# Side-chain substitutions in a nanobody modelled against a maturase domain

The starting design was a 112-residue nanobody (VHH) directed at a group II intron maturase-specific domain-containing protein from Desulfobacter, possibly represented here by a single domain.

Target: MRRSPRSGKWYPHTEPSKRSVERIKATVKRLTHRRRTPISVPNLIDEINYAIQGWSAYFHYKHSTKVLARVKWFTEERVRKHLCVRHKVRTRTNGYKRFSTDFLYNKLYLYRIPTYAKWKRA

Starting design: EVQLVESGGGLVQAGGSLRLSCVASGITLSGRQLAWYRQPPGNERDWVATIYRGRTNYADSVKGRFTVSRDNAKNTLYLQMNSLEPEDTATYYCWDNNDEIWGQGTLVTVSS

Co-folded model of the target and the binder:
């Protein structure tokens, strides 16, 4: 985390450290463990959303896009894998068909870690 | 088309309160992840608060002073801002994480 307060205040201008990235990935992996299939999908998504939103809120998307994209992709893959195990979907192809990226975000309301140009000023 | 429209900004004395509104059209806010961000003059946008279903999360700088809420019947997101400080001066934006849509913003100026 990097200090650069303009009015003596904290601003989130820092890139995620390797350690911070490993910790959020470990959290997402723990939350999506196959042992957790008794947890309802809405509650599971809520826990994941809280973790990844809290983690990503302190990083400036302009300076962290590649790292944020890596965590975003990791989260998608872990959620998809968990759902596949939970629903006995055995092939990667069928997993992507049934639990598409649009399904994760638009049906399950997984938090979209901000990595797109829409976050940048014009 | 999907739109988010903020209102309720203005000039307020330090220690005062304001309530911001963000009215959505073209989407139903229920079940969505919604957030408030703010952009202080000459600075980048900073996260303020997030609401998802019944769960809320806040930036450390606003915890205990700001409250985010949602009225699904009115399709409106709110930000109640209490104990305002000059450092809260910014343009406030609502954000729909699911469709990645920004509102146009509402200016809040907090004077000493």
């Amino acid at each position: 985390m990097r200090r650069s307060p303009r009015s003596g205040k904290w601003y989130p201008h820092t890139e995620p450290s390797k350690r911070s990235v490993e910790r959020i990935k470990a959290t997402v992996k723990r939350l999506t463990h196959r042992r957790r299939t008794p947890i309802s999908v809405p509650n599971l998504i809520d826990e994941i959303n809280y973790a990844i939103q809290g983690w990503s809120a302190y990083f400036h998307y302009k300076h962290s896009t590649k790292v944020l994209a890596r965590v975003k992709w990791f989260t998608e893959e872990r959620v998809r894998k968990h759902l596949c195990v939970r629903h006995k979907v055995r092939t990667r192809t069928n997993g992507y068909k049934r639990f598409s990226t649009d399904f994760l975000y638009n049906k399950l309301y997984l938090y979209r870690i901000p990595t797109y140009a829409k976050w940048k000023r014009a | 088309e999907v739109q988010l429209v903020e209102s309720g900004g203005g000039l307020v004395q330090a220690g005062g309160s304001l309530r911001l509104s963000c009215v959505a059209s073209g989407i139903t806010l229920s079940g969505r992840q919604l957030a408030w961000y703010r952009q202080p003059p000459g600075n980048e946008r900073d996260w303020v608060a997030t609401i998802y279903r019944g769960r809320t999360n806040y930036a450390d700088s606003v915890k205990g002073r700001f409250t985010v809420s949602r009225d699904n019947a009115k399709n409106t997101l709110y930000l109640q801002m209490n104990s305002l400080e000059p450092e809260d001066t910014a343009t406030y934006y609502c954000w729909d994480n699911n469709d990645e849509i920004w509102g146009q913003g509402t200016l809040v100026t907090v004077s000493s």

All structures were predicted, and each substitution's effect was judged from the modelled interface, without experimental measurement. Numbering runs sequentially along each chain and follows no antibody scheme.

The nanobody's CDR2 lay against a target helix bearing D46, N49 and Q53, while CDR1 and CDR3 met the target loop from Y109 to R112. Framework residues Y37 and W102 rested on target W119. Each round modified the working design, meaning the best one so far.

## Round 1: N to H at position 98

In CDR3, N98 lay against target Y109 and hydrogen-bonded to the backbone of target Y105. Histidine had a positive predicted effect and entered the working design. It gave up that bond but added packing on target N106, keeping the Y109 contact and a main-chain bond to target R112. A flat, polar ring probably suited these neighbours.

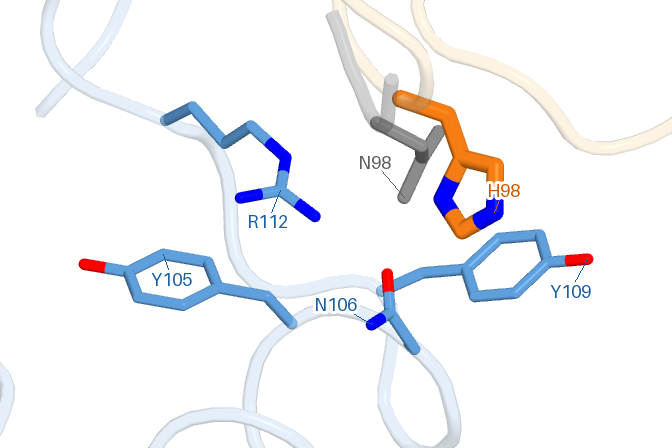
N to H at position 98 beside target Y105, N106, Y109 and R112, with old side chains gray, new ones orange and target residues blue in all close-ups. These views use one predicted model apiece and draw its polar contacts as dashes; only those that persist from model to model count as bonds in the text.

## Round 2: Q to R at position 33 and Y to F at position 52

Q33 in CDR1 touched target Y111, and Y52 in CDR2 hydrogen-bonded to target D46 and N49. The predicted effect was strongly negative, leaving no reliable pose. Either the added charge or the missing hydroxyl could have been responsible.

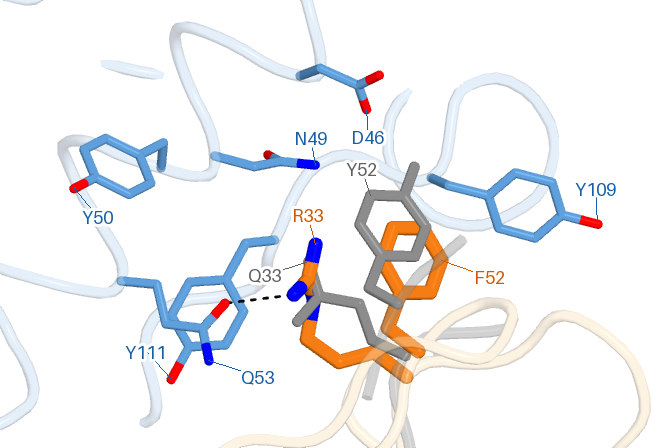
Q to R at position 33 and Y to F at position 52, near target D46, N49 and Y111.

## Round 3: R to S at position 55

CDR2 residue R55 rested on target Y50. With serine, the binder could not be placed confidently, a large negative predicted effect. Serine was probably too short to cover the aromatic ring as arginine had.

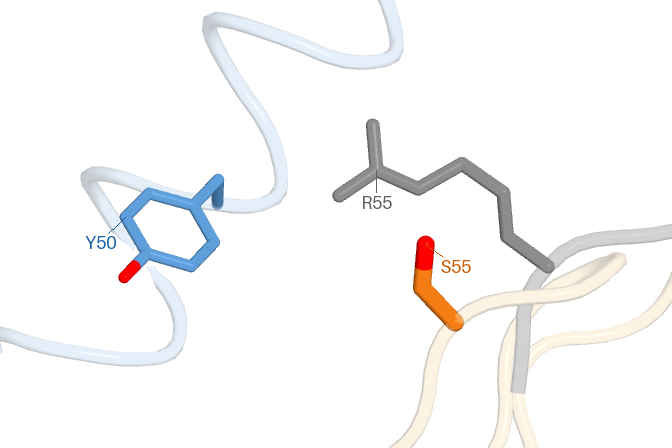
R to S at position 55, beside target Y50.

## Round 4: R to H at position 53

The binder's R53, in CDR2, formed a salt bridge with target D46. Histidine was predicted to be neutral and was not retained. It hydrogen-bonded to the same aspartate, suggesting that a polar partner could suffice without a full charge.

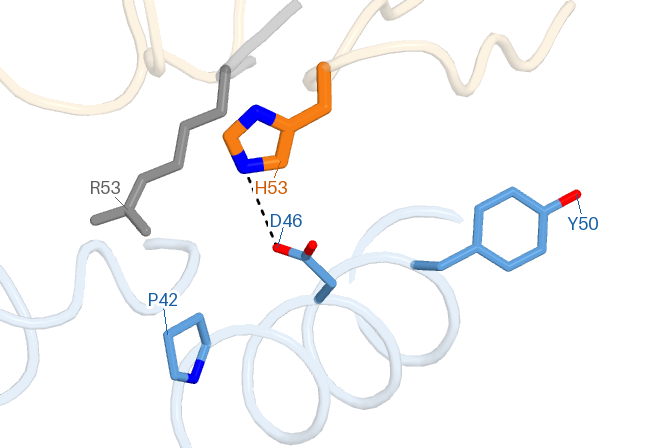
R to H at position 53, near target P42, D46 and Y50.

## Round 5: Y to A at position 52

Alanine removed the ring and hydroxyl with which Y52 engaged target D46 and N49. The prediction was sharply negative, with no dependable pose. At this stage, CDR2 apparently relied on the tyrosine to hold the helix.

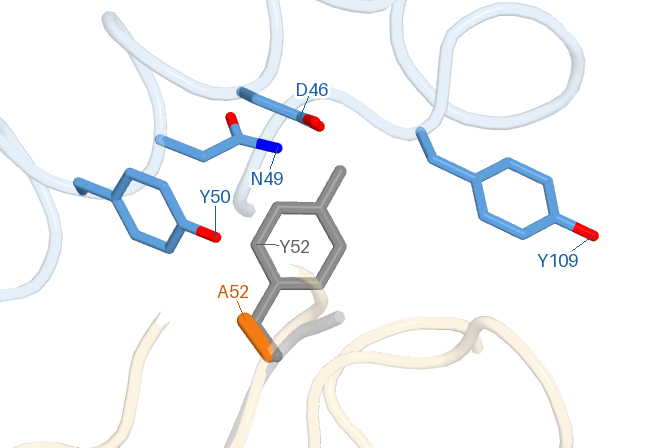
Y to A at position 52, superimposed near target D46, N49 and Y50.

## Round 6: N to I at position 57

N57 in CDR2 only grazed target Q53 and G54. Isoleucine had a large negative predicted effect, and the pose became uncertain. Such light contacts hardly explain this, though a branched hydrocarbon may have fitted poorly beside the polar glutamine.

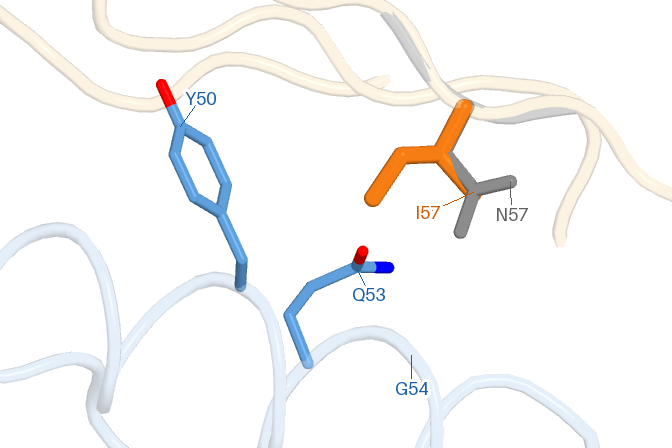
N to I at position 57, superimposed near target Y50, Q53 and G54.

## Round 7: H to L at position 98

The binder's H98 sat against target N106 and Y109. Leucine proved strongly negative in the prediction and yielded no credible placement. Unlike histidine and asparagine, it is neither planar nor polar, and either difference may have mattered.

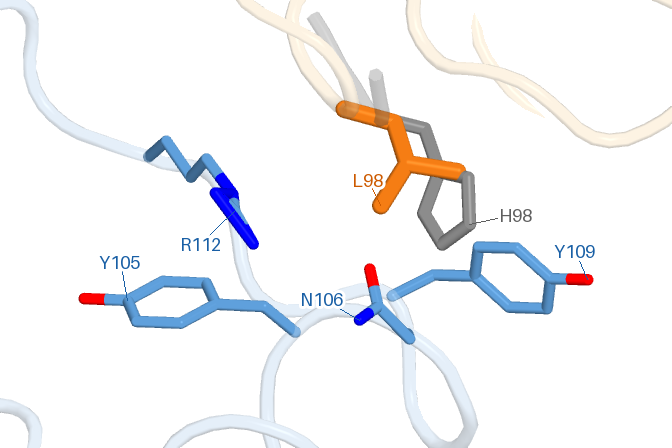
H to L at position 98, among target Y105, N106, Y109 and R112.

## Round 8: N to V at position 97

In CDR3, N97 contacted target Y111 and R112 and hydrogen-bonded to the latter's backbone. The predicted effect of valine was heavily negative, and no pose could be trusted. Its side chain cannot hydrogen-bond, which plausibly removed an anchor on the target loop.

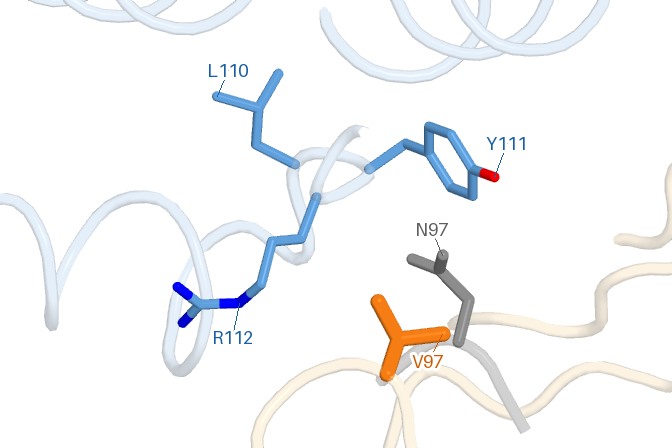
N to V at position 97, beside target L110, Y111 and R112.

## Round 9: N to R at position 97 and E to D at position 100

N97 held the backbone of target R112, while E100, also in CDR3, lay against target R112 and K118. Together the substitutions were strongly negative, leaving the predicted pose unresolved. Arginine may have been repelled by these basic residues, or aspartate may have fallen short of them.

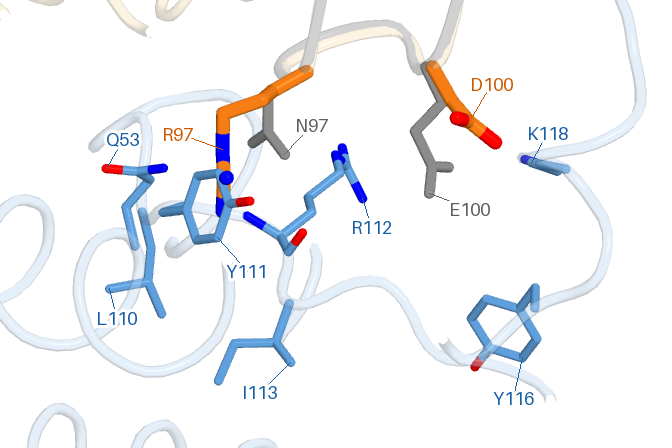
N to R at position 97 and E to D at position 100, superimposed near target Y111, R112 and K118.

## Round 10: H to R at position 98

Arginine replaced the ring that met target N106 and Y109. A large negative effect was predicted, without a convincing pose. A long cation was probably ill-suited to a site so close to target R112.

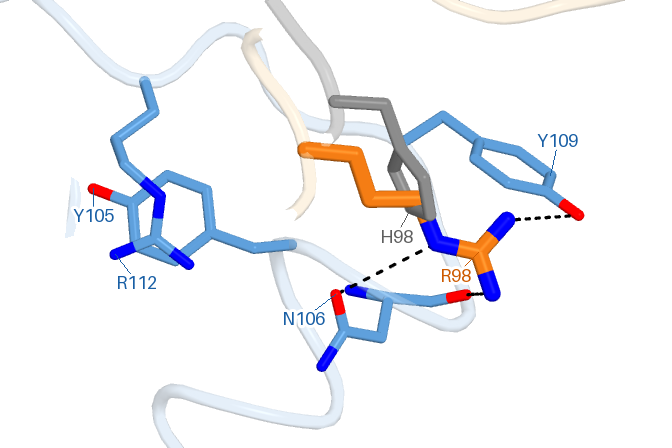
H to R at position 98, among target Y105, N106, Y109 and R112.

## Round 11: G to T at position 54

The binder's G54, in CDR2, had no persistent target contact. Threonine produced a large positive predicted effect and was carried forward. Its side chain and backbone both hydrogen-bonded to target D46, while binder Y52 shifted toward target Q53. The new bonds, or a stiffer loop without glycine, could explain the gain.

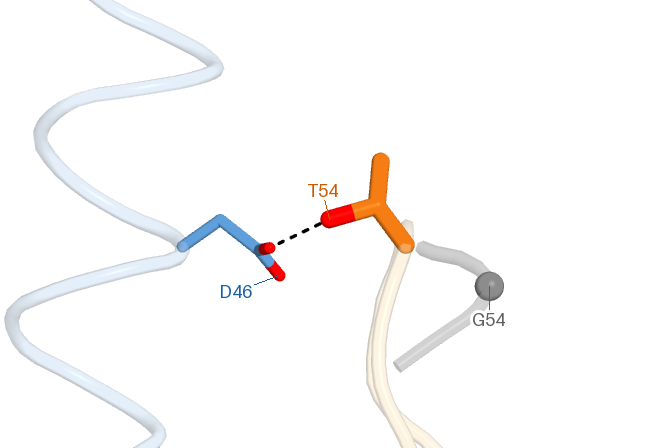
G to T at position 54, superimposed beside target D46.

## Round 12: T to I at position 54

Isoleucine removed the hydroxyl that T54 offered target D46. The predicted effect was negligible, and threonine stayed. I54 merely brushed target N43 and D46, so the benefit over glycine may have owed more to the branched shape both residues share than to hydrogen bonding.

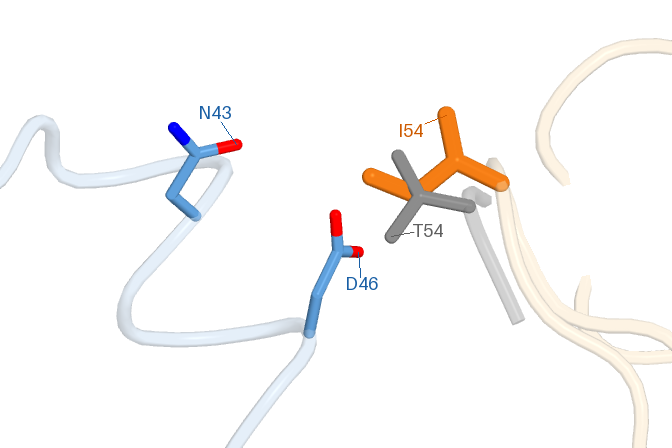
T to I at position 54, near target N43 and D46.

## Round 13: N to L at position 57 and A to G at position 59

In CDR2, N57 now rested on target Y50, and A59 skimmed target Y11 and Y58. The pair had a strongly negative predicted effect. The binder moved, with L57 meeting target N49 and Y50 and G59 losing contact. This echoed the earlier hydrophobic substitution at 57, although the flexible glycine may have contributed.

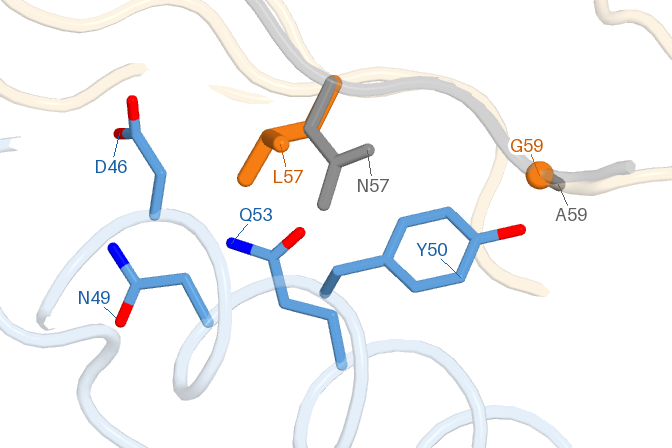
N to L at position 57 and A to G at position 59, superimposed near target N49, Y50 and Q53.

## Round 14: Y to R at position 52

By now Y52 lay across target N49, Y50 and Q53, hydrogen-bonding to the last. For arginine, the prediction was very negative. R52 formed a salt bridge with target D46, but binder T54 lost its bond there, suggesting competition for one carboxylate.

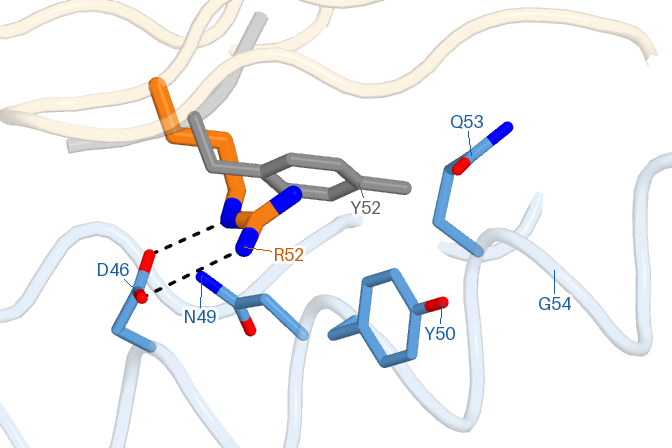
Y to R at position 52, near target D46, N49, Y50 and Q53.

## Round 15: W to V at position 95 and E to W at position 100

In CDR3, W95 touched target W119, and E100 met target R112, Y116 and K118. The combined predicted effect was severely negative, with no settled pose. Losing an aromatic contact, losing an acid among basic residues, or both could account for it.

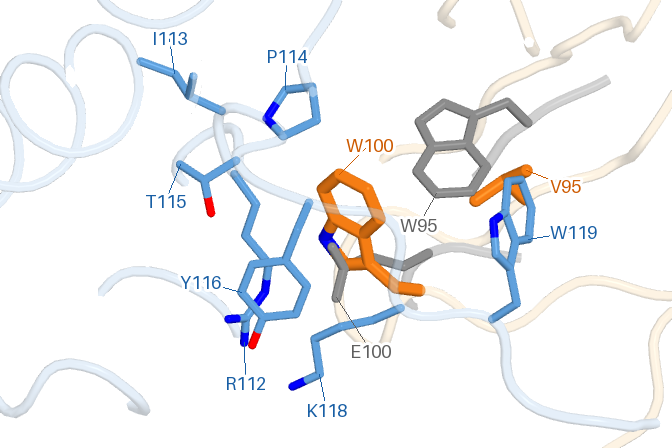
W to V at position 95 and E to W at position 100, near target R112, Y116, K118 and W119.

## Round 16: Y to R at position 52 and H to N at position 98

Y52 bonded to target Q53, and H98 lay against target N106 and Y109. Replacing both had a large negative predicted effect and left the placement in doubt. This agreed with earlier comparisons, in which tyrosine outperformed arginine and histidine outperformed asparagine.

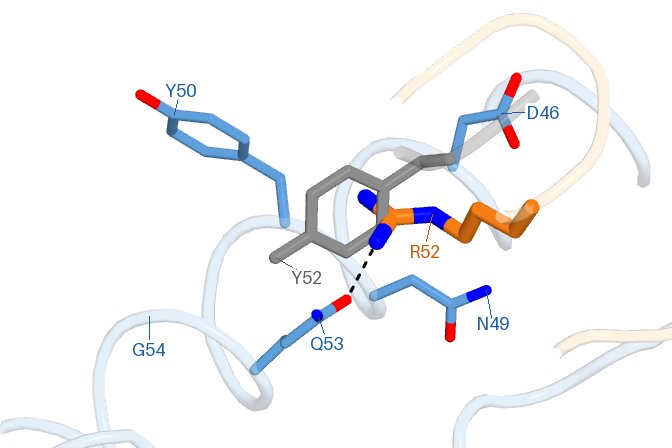
Y to R at position 52, near target D46, N49, Y50 and Q53.

## Round 17: G to R at position 31 and Y to S at position 52

G31 in CDR1 scarcely reached target Y109, while Y52 spanned target N49, Y50 and Q53. The predicted effect was positive, and both substitutions joined the working design. In a shifted pose, binder R31 and R32 packed on target Y109, binder E44 formed a salt bridge with target K62, and S52 made no lasting contact. The new CDR1 contacts may have made the tyrosine dispensable, but neither substitution was tested alone.

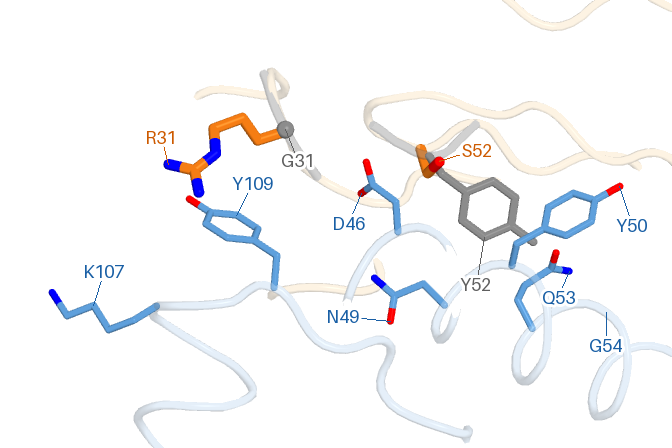
G to R at position 31 and Y to S at position 52, near target N49, Y50, Q53 and Y109.

## Round 18: R to K at position 32 and Q to P at position 33

In CDR1, R32 leaned on target Y109, while Q33 bonded to that residue's backbone and touched target N49 and Y111. The predicted effect was essentially nil, and neither substitution was kept. K32 and P33 preserved the packing on the two tyrosines, and binder H98 gained a hydrogen bond to target N106, perhaps offsetting the lost one.

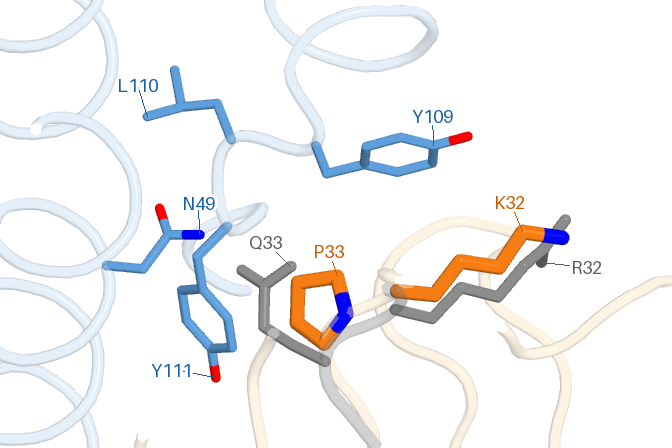
R to K at position 32 and Q to P at position 33, near target N49, Y109 and Y111.

## Round 19: R to K at position 32 and R to K at position 53

Binder R32 contacted target Y109, and binder R53 made a hydrogen bond to target N43 and a salt bridge to target D46. Two lysines gave a negative predicted effect. The pose shifted, K32 lost contact, and K53 only brushed target P42 and D46. Lysine at 32 had been tolerated alongside proline, so position 53 was the likelier, though unproven, cause.

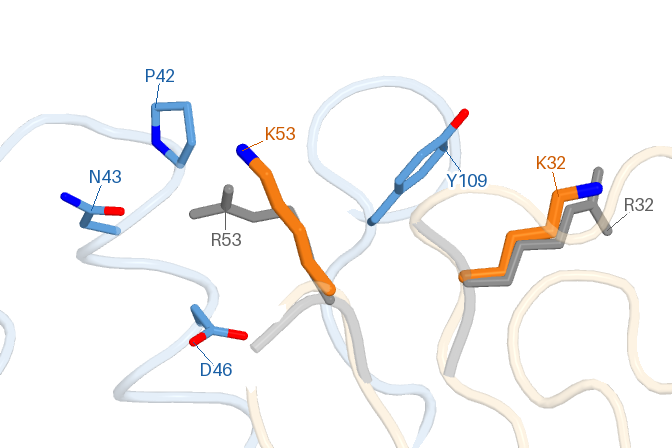
R to K at positions 32 and 53, near target P42, N43, D46 and Y109.

## The resulting design and the target's preferences

The best design came from round 17 and combined R31, S52, T54 and H98. Its interface was confidently modelled, and its predicted advantage over the start was large.

Final design: EVQLVESGGGLVQAGGSLRLSCVASGITLSRRQLAWYRQPPGNERDWVATISRTRTNYADSVKGRFTVSRDNAKNTLYLQMNSLEPEDTATYYCWDNHDEIWGQGTLVTVSS

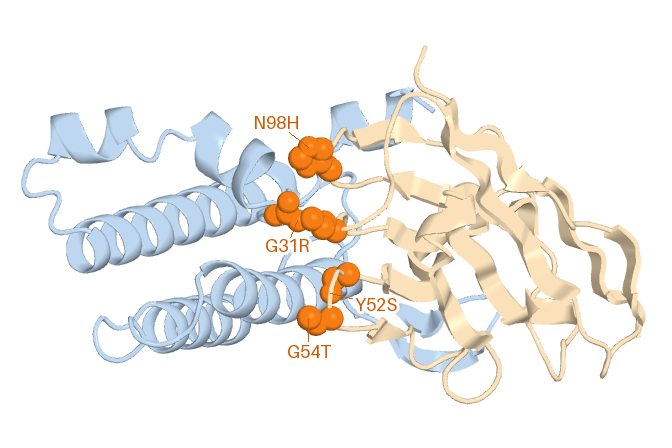
The final complex, with the target pale blue, the binder pale orange and side chains differing from the start as orange spheres.

Along the target's D46–Q53 helix, the predictions favored arginine or histidine at binder position 53, threonine or isoleucine at 54, a long arginine at 55 and a polar asparagine at 57. At the target's Y109–R112 loop, they favored asparagine at 97 and histidine at 98, with CDR1 side chains covering the two tyrosines. Binder E44 and E100 paired with target K62 and K118, and binder Y37 and W102 with target W119, though none was varied alone.

The predictions disfavored aliphatic residues at binder positions 57, 97 and 98, serine at 55, and arginine at 52 or 98. Position 52 depended on context: replacing its tyrosine was favorable only as serine, together with R31 and with T54 already in place.